The target was a carrier domain-containing protein from Verrucomicrobiota.

Target sequence: MTTPTKGKTETVRRLILATLPEATGDNPPIFGAGAPLDSLGLVNFLADLEYRLTEELGREIVLASDRAMSQGRSPFRDVASLTDYIVELLAE

Starting nanobody, numbered sequentially along the chain: EVQLVESGGGLVQAGGSLRLFCAASGFTGDPSLNAWLRQAPGKRREWVALILRNGRPLYADSVKDRFTISRDNAKNTVSLQMNSLKPEDTAIYFCARQLSPFRRLWGQGTQVTVSS

Computed backbone of the complex, before any changes:
């Protein structure tokens, strides 16, 4: 099942925020300098988020993987970066 | 208070194998992941292997293909099979259970020493 890009972006952002309920502001930080999660916390968050994405969108997406963690640009810095990354994954 | 207890550490020659075990002293809940980390002398603690609730494992590059993490839900234990050990694997090994993004239980650690 395919969702239009605008609908996917808003859905993905909502699921990220639901998985990080104490986040505040327009673009909450997730991982990195000044951000709330360390490496194990990040992996836990990503695993919870994978479950929510599968449940809501019917798509199995792998976020907690060696490949995602090793790319030059870090998509896990903040909510906006992670949203964009996931939307790109959903487009395959 | 529930504690995690590591066992199976010790002294082994390079090229040898060890199997570490991590057990909880009581009920910890259903963690999102179980992990092994290690801290070598003078170094920061680093993650080594983890296994997600769905059984998917992840490994640090330095141990990939040599270490295997396994979980036994019936015994509520997690193990780390360490093969082809090298002197640089010498460290205190800790198990951890991540219950939420901000809540983690730690073991006390078990020493692994690999002699050349």
């Amino acid at each position: 099942m395919t969702t239009p890009t605008k609908g996917k972006t808003e859905t993905v952002r909502r699921l990220i925020l639901a998985t990080l309920p104490e986040a505040t502001g327009d673009n909450p930080p997730i991982f990195g300098a000044g951000a709330p999660l360390d490496s194990l916390g990040l992996v836990n968050f990503l695993a919870d988020l994978e479950y929510r994405l599968t449940e809501e969108l019917g798509r199995e997406i792998v976020l907690a993987s060696d490949r995602a963690m090793s790319q030059g640009r870090s998509p896990f810095r903040d909510v906006a970066s992670l949203t964009d990354y996931i939307v790109e994954l959903l487009a395959e | 208070e529930v504690q995690l207890v590591e066992s199976g550490g010790g002294l082994v020659q390079a090229g040898g194998s060890l199997r570490l075990f991590c057990a909880a002293s009581g009920f910890t809940g259903d963690p999102s992941l179980n992990a092994w980390l290690r801290q070598a002398p003078g170094k920061r603690r680093e993650w080594v292997a983890l296994i997600l609730r769905n059984g998917r494992p992840l490994y640090a590059d330095s141990v990939k293909d040599r270490f295997t993490i396994s979980r036994d839900n019936a015994k509520n234990t997690v193990s780390l099979q360490m093969n082809s050990l090298k002197p640089e694997d010498t460290a205190i090994y800790f198990c951890a259970r991540q219950l939420s993004p901000f809540r983690r239980l730690w073991g006390q650690g078990t020493q692994v020493t690999v002699s050349s």

All structures and effects on binding came from computational prediction and are presumably reasonable guesses, not measurements.

The first mutant, L33P, replaced a CDR1 leucine that lay against the target's Val43 and Asn44. The result was a predicted loss relative to the parent, the starting design. Proline only grazed Asn44, and the binder's Ser32 lost its hydrogen bond to that residue. The short, rigid ring probably could not cover this helical surface as leucine had.

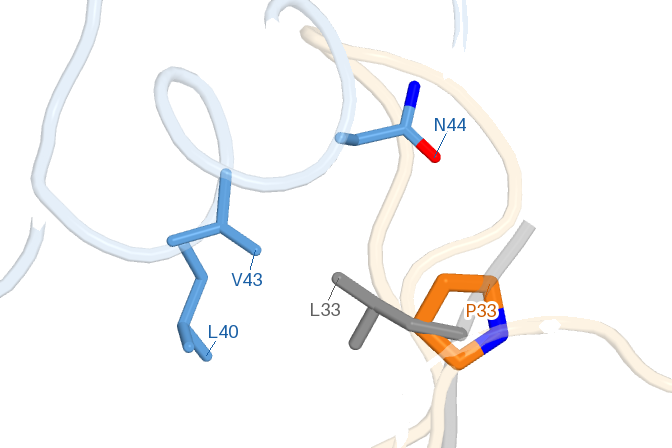
L33P beside target Leu40, Val43 and Asn44, with the old side chain gray, the new one orange and target residues blue. Each close-up shows one of several predicted models, with close polar atoms joined by dashes; the discussion ignores those that don't recur across predictions.

S32L/P101Y changed both that serine and a CDR3 proline resting on target Asn44 and Phe45. A predicted loss followed. Leu32 made no lasting contact, while Tyr101 met Pro21 and Phe45 and hydrogen-bonded to Asp48 and the Thr19 backbone. The binder's Gln98 left target Leu40, and its Phe102 traded Pro36 and Leu37 for Pro21. The new bonds apparently did not repay this disruption, though neither replacement could be blamed alone.

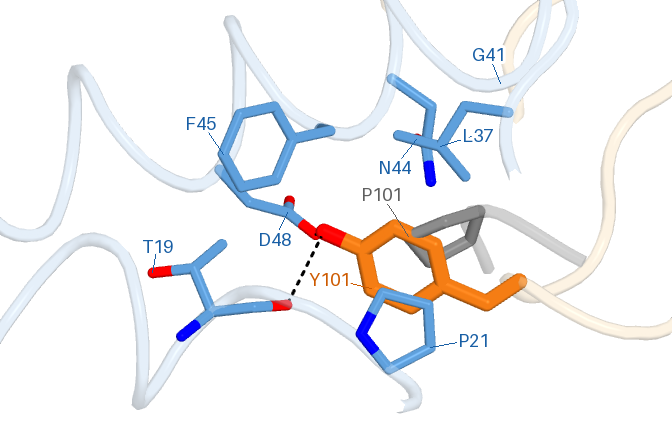
P101Y among target residues including Thr19, Pro21, Phe45 and Asp48.

R104K altered a CDR3 arginine that formed a salt bridge with target Asp38 and leaned on Leu40. Predicted binding was essentially unchanged, and the parent was retained. Lysine kept both interactions, suggesting that a positive charge on a long aliphatic stem sufficed here.

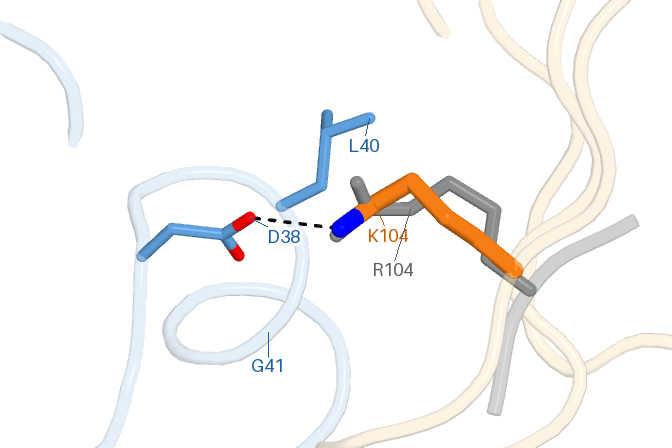
R104K near target Asp38, Leu40 and Gly41.

In CDR2, N54D replaced an asparagine with no persistent target contact. It brought a predicted gain and became the parent. Aspartate also stayed clear of the target, but the binder's Pro101 exchanged Asn44 for target Leu37, and its Phe102 reached Leu20. Any benefit was presumably indirect.

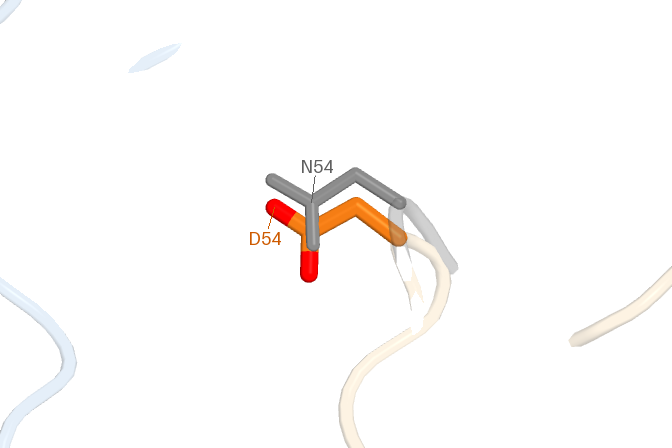
N54D, with no target residue close enough to draw.

D54G then removed the side chain at this non-contacting position, giving a predicted loss. Glycine made no contact either, and the binder's Pro101 returned from target Leu37 to Asn44. Aspartate may have supported the loop better than asparagine or glycine, but the contacts did not show how.

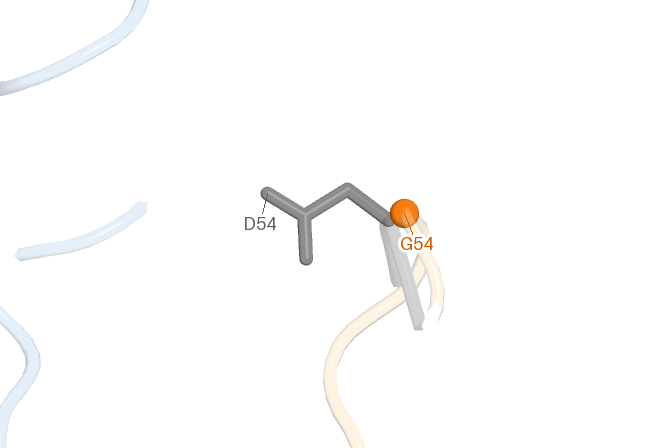
D54G, with no target residue within drawing distance.

R56K shortened the CDR2 arginine that paired with target Glu50. This mutant showed a predicted loss. The salt bridge disappeared, and lysine merely brushed Val62, Ala64 and Ser65. Charge alone seemed insufficient, perhaps because the bridge needed arginine's reach and broad guanidinium group.

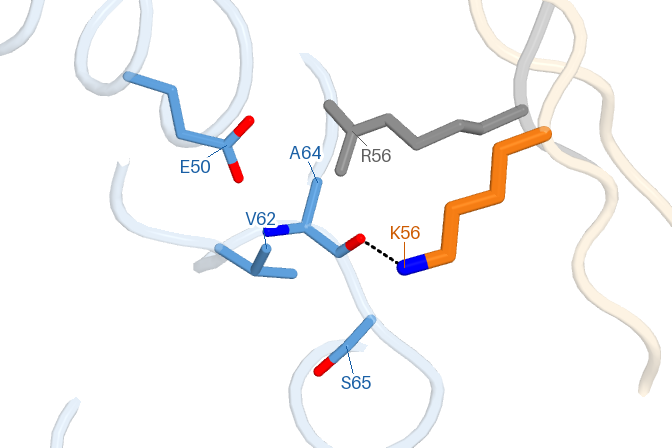
R56K with target Glu50, Val62, Ala64 and Ser65.

L33R/L58F replaced the CDR1 leucine covering target Leu40, Val43 and Asn44, and a CDR2 leucine against Ser65. Together they produced a predicted loss. Arg33 bridged to Asp48 but abandoned the leucine's partners, and the binder's Gln98 lost Leu40. Phe58 spread across Ala64, Ser65 and Asp66, while the binder's Leu52 settled against Val43. Lost nonpolar cover at position 33 was a plausible cause, as with proline, but was not isolated.

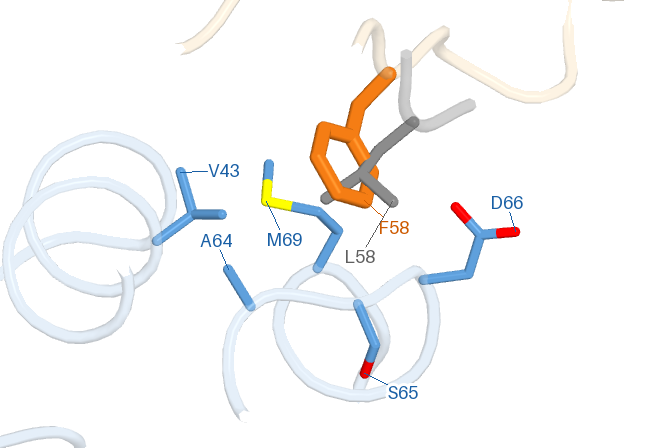
L58F near target Val43, Ala64, Ser65, Asp66 and Met69.

L52F enlarged a CDR2 leucine at the fringe of target Val43 and Ala64. The outcome was a predicted loss. Phenylalanine engaged both more fully, but the binder's Leu50 lost Val43, so the ring may have displaced an existing contact that fitted better.

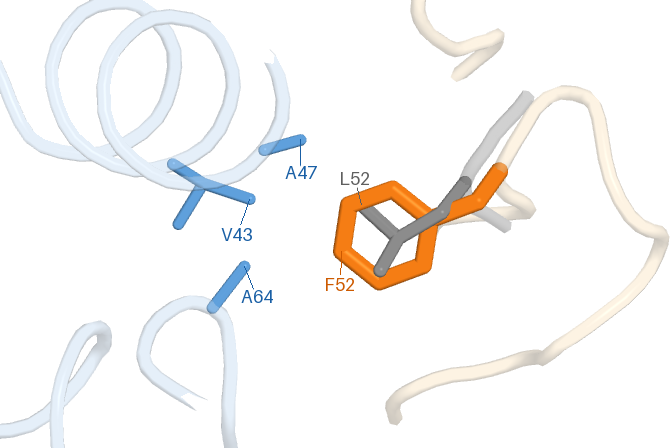
L52F beside target Val43, Ala47 and Ala64.

With R56Y, the partner of target Glu50 became aromatic. The predicted loss was large. Tyrosine found no stable contact, and the binder shifted on the target. Together with the lysine result, this suggested that the arginine's salt bridge helped fix the binder's orientation.

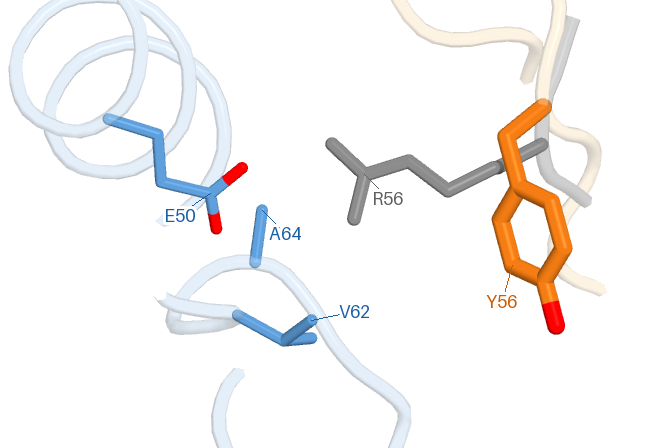
R56Y with target Glu50, Val62 and Ala64.

F102K put a charge in place of the CDR3 phenylalanine that contacted target Leu20, Pro36 and Leu37. No appreciable change was predicted, and the parent stayed. Lysine lay along Pro21 and Leu37 and formed a salt bridge with Glu22, while the binder's Pro101 also reached Pro21. These contacts may have offset the missing ring.

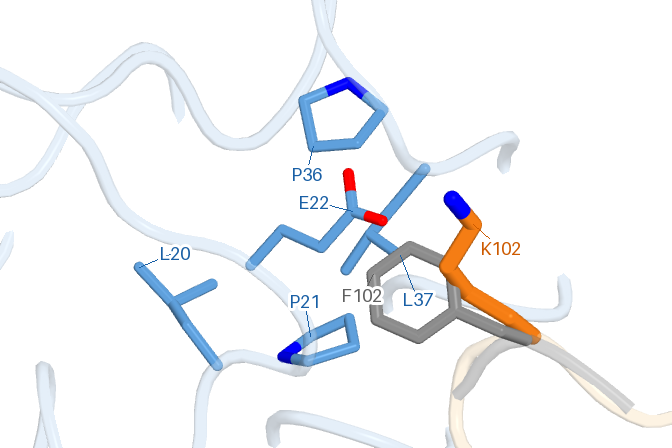
F102K among target Leu20, Pro21, Glu22, Pro36 and Leu37.

A35W replaced a small CDR1 residue that sat against target Leu40. A large predicted loss resulted, and the mutant could not be placed reliably on the target. Tryptophan probably filled the space that Leu40 needed.

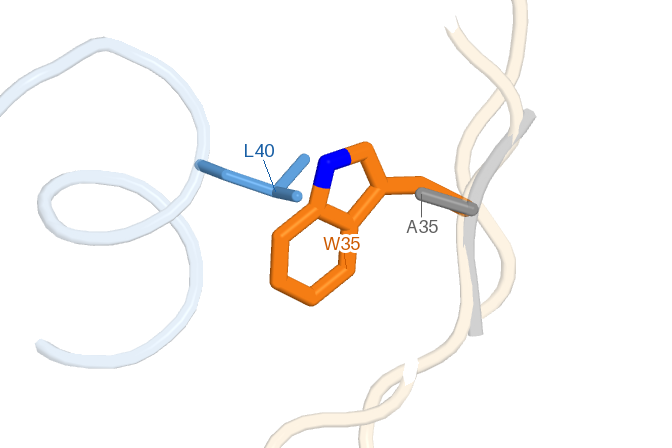
A35W laid onto the parent's pose, beside target Leu40.

S32A/F102L changed the CDR1 serine, which had no lasting contact in this parent, and the phenylalanine against target Leu20, Pro36 and Leu37. The pair gave a predicted gain and was carried forward. Ala32 remained off the target, whereas Leu102 contacted Pro21, Pro36 and Leu37. A smaller aliphatic side chain may have suited these nonpolar loop residues, although the credit could not be divided between the replacements.

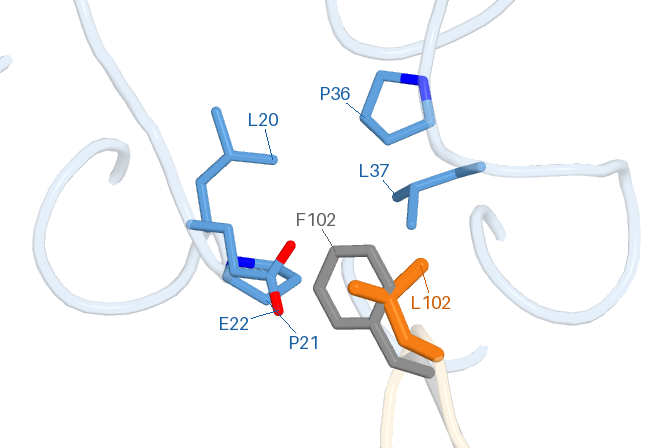
F102L with target Leu20, Pro21, Glu22, Pro36 and Leu37.

N34M replaced a CDR1 asparagine that did not engage the target. Predicted binding stayed about level, so the mutant was not adopted. Methionine was likewise uninvolved, consistent with a position contributing little to the interface.

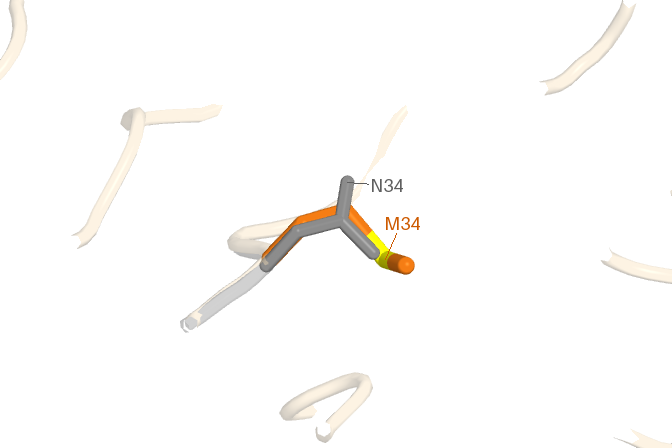
N34M, with no target residue near enough to show.

P57T replaced a non-contacting CDR2 proline next to the binder's Arg56. This yielded a predicted gain and a new parent. Threonine did not engage the target, but the binder closed around target Asn44: Ala32 touched it, the Ser100 backbone hydrogen-bonded to it, and Pro101 moved to it from Leu37. Removing proline's backbone constraint may have let the binder seat differently.

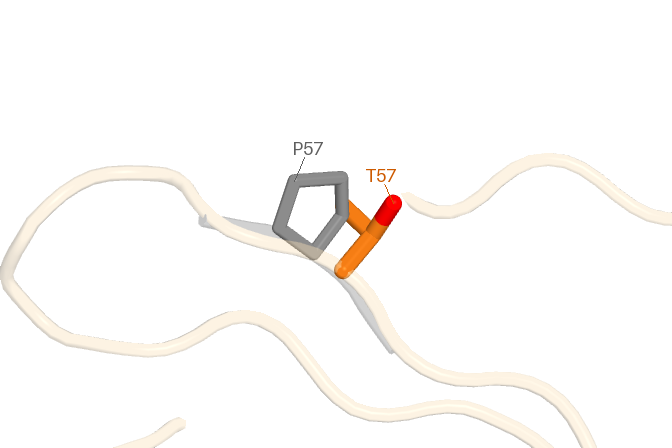
P57T, with no target residue in drawing range.

R56K/P101T changed the arginine that bound target Glu50 and the Ala64 backbone, along with the proline on Asn44 and Phe45. The mutant suffered a large predicted loss. Lys56 kept only the backbone hydrogen bond. Thr101 touched target Pro21 and Leu37 and hydrogen-bonded to Asn44, but the binder's Ala32 and Ser100 lost Asn44, and its Gln98 lost Leu40. R56K had already been unfavorable in an earlier parent, and losing proline's rigidity may have added to the cost.

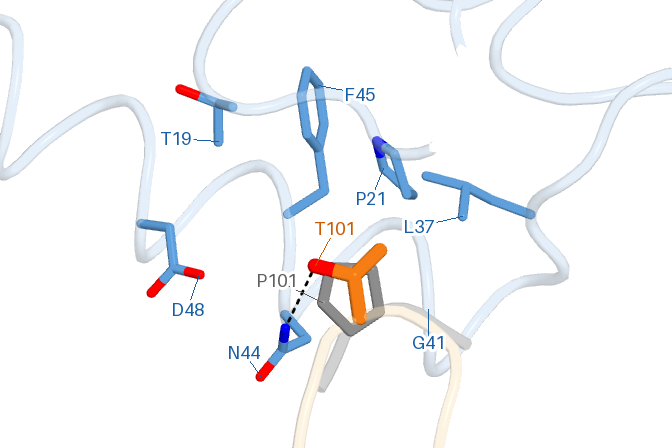
P101T among target residues including Pro21, Leu37, Asn44 and Phe45.

L58A/Q98G trimmed the leucine against target Ser65 and Asp66, and the CDR3 glutamine against Leu40 and Asn44. A large predicted loss ensued. Ala58 only skimmed Asp66, and Gly98 scarcely reached Asn44. The binder's Lys64 lost its salt bridge to Asp66, its Asp54 approached the like-charged Glu50, and its Pro101 picked up target Leu37. Hollowing out both regions probably loosened the fit, with each replacement's share unresolved.

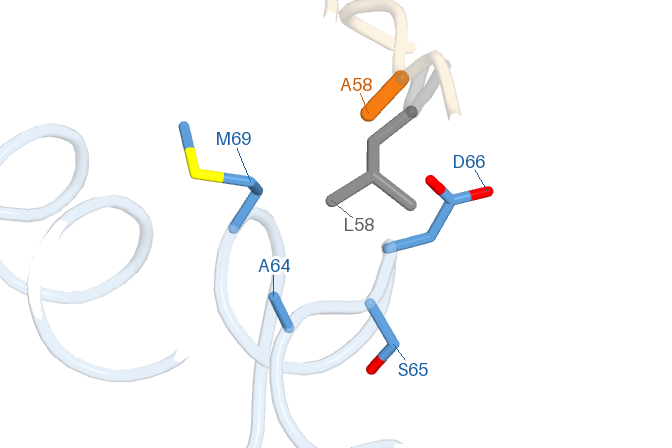
L58A near target Ala64, Ser65, Asp66 and Met69.

L52S/L58H introduced polar residues in place of CDR2 leucines, the first lightly touching target Val43, Ala47 and Ala64, the second resting on Ser65 and Asp66. The predicted loss was large, and no trustworthy binding arrangement emerged. Loss of nonpolar surface was a possible reason, but there were no dependable contacts to confirm it or to separate the replacements.

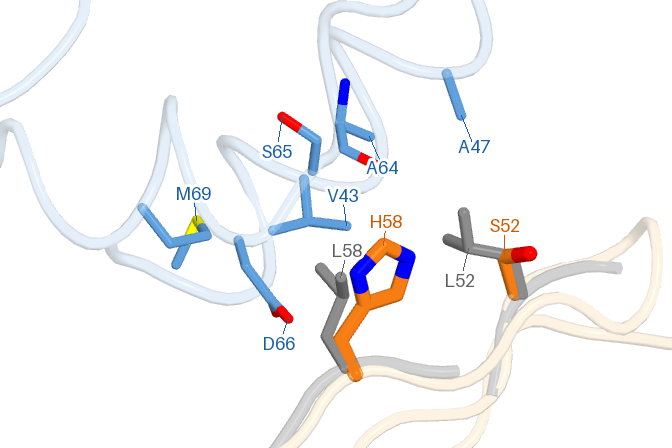
L52S and L58H laid onto the parent's pose, near target Val43, Ala47, Ala64, Ser65, Asp66 and Met69.

L99H replaced a CDR3 leucine in marginal contact with target Asn44. It led to a predicted loss. Histidine's own contact was just as faint, but the binder's Ala32, Ser100 and Pro101 all lost Asn44. Its Gln98 backbone hydrogen-bonded there instead, and Pro101 moved to target Leu37. Leucine may therefore have mattered mainly by shaping the loop.

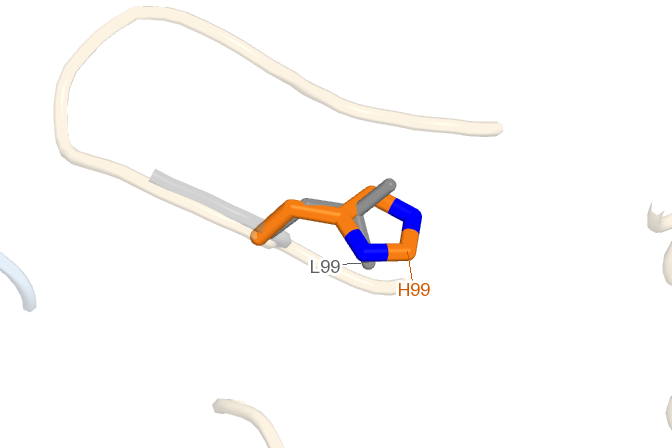
L99H, with no target residue close enough to draw.

The best design carried S32A/N54D/P57T/F102L. It showed a large predicted gain over the start and had a confidently modelled interface.

Final sequence: EVQLVESGGGLVQAGGSLRLFCAASGFTGDPALNAWLRQAPGKRREWVALILRDGRTLYADSVKDRFTISRDNAKNTVSLQMNSLKPEDTAIYFCARQLSPLRRLWGQGTQVTVSS

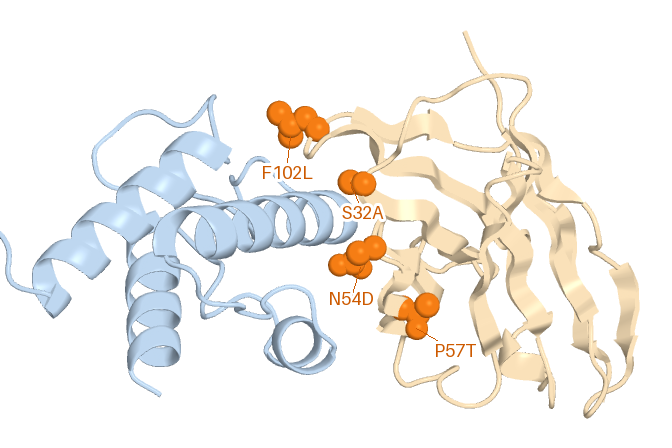
The final complex, with the target pale blue, the binder pale orange and side chains differing from the start as orange spheres.

Overall, the predictions favored close, largely nonpolar cover of the target helix bearing Leu40, Val43 and Asn44. The binder supplied a small Ala35, aliphatic Leu33, Leu37 and Leu50, and the long side chain of Gln98, with Ala32, Pro101 and the Ser100 backbone gathered around Asn44. Its Leu102 covered target Pro36 and Leu37, a site that also tolerated lysine, while its Leu58 lay against Ser65 and Asp66 and its framework Trp47 against Met69.

The target's acidic residues favored positive partners: arginine specifically at binder position 56 for Glu50, arginine or lysine at 104 for Asp38, and Lys64 for Asp66. Outside direct contact, Asp54 and Thr57 were preferred. The predictions disfavored aromatic bulk at 35 or 52, proline at 33, histidine at 99, and combinations that shrank contacting side chains or made the CDR2 leucines polar. New hydrogen bonds or salt bridges did not compensate when existing contacts around target Leu40 and Asn44 were given up.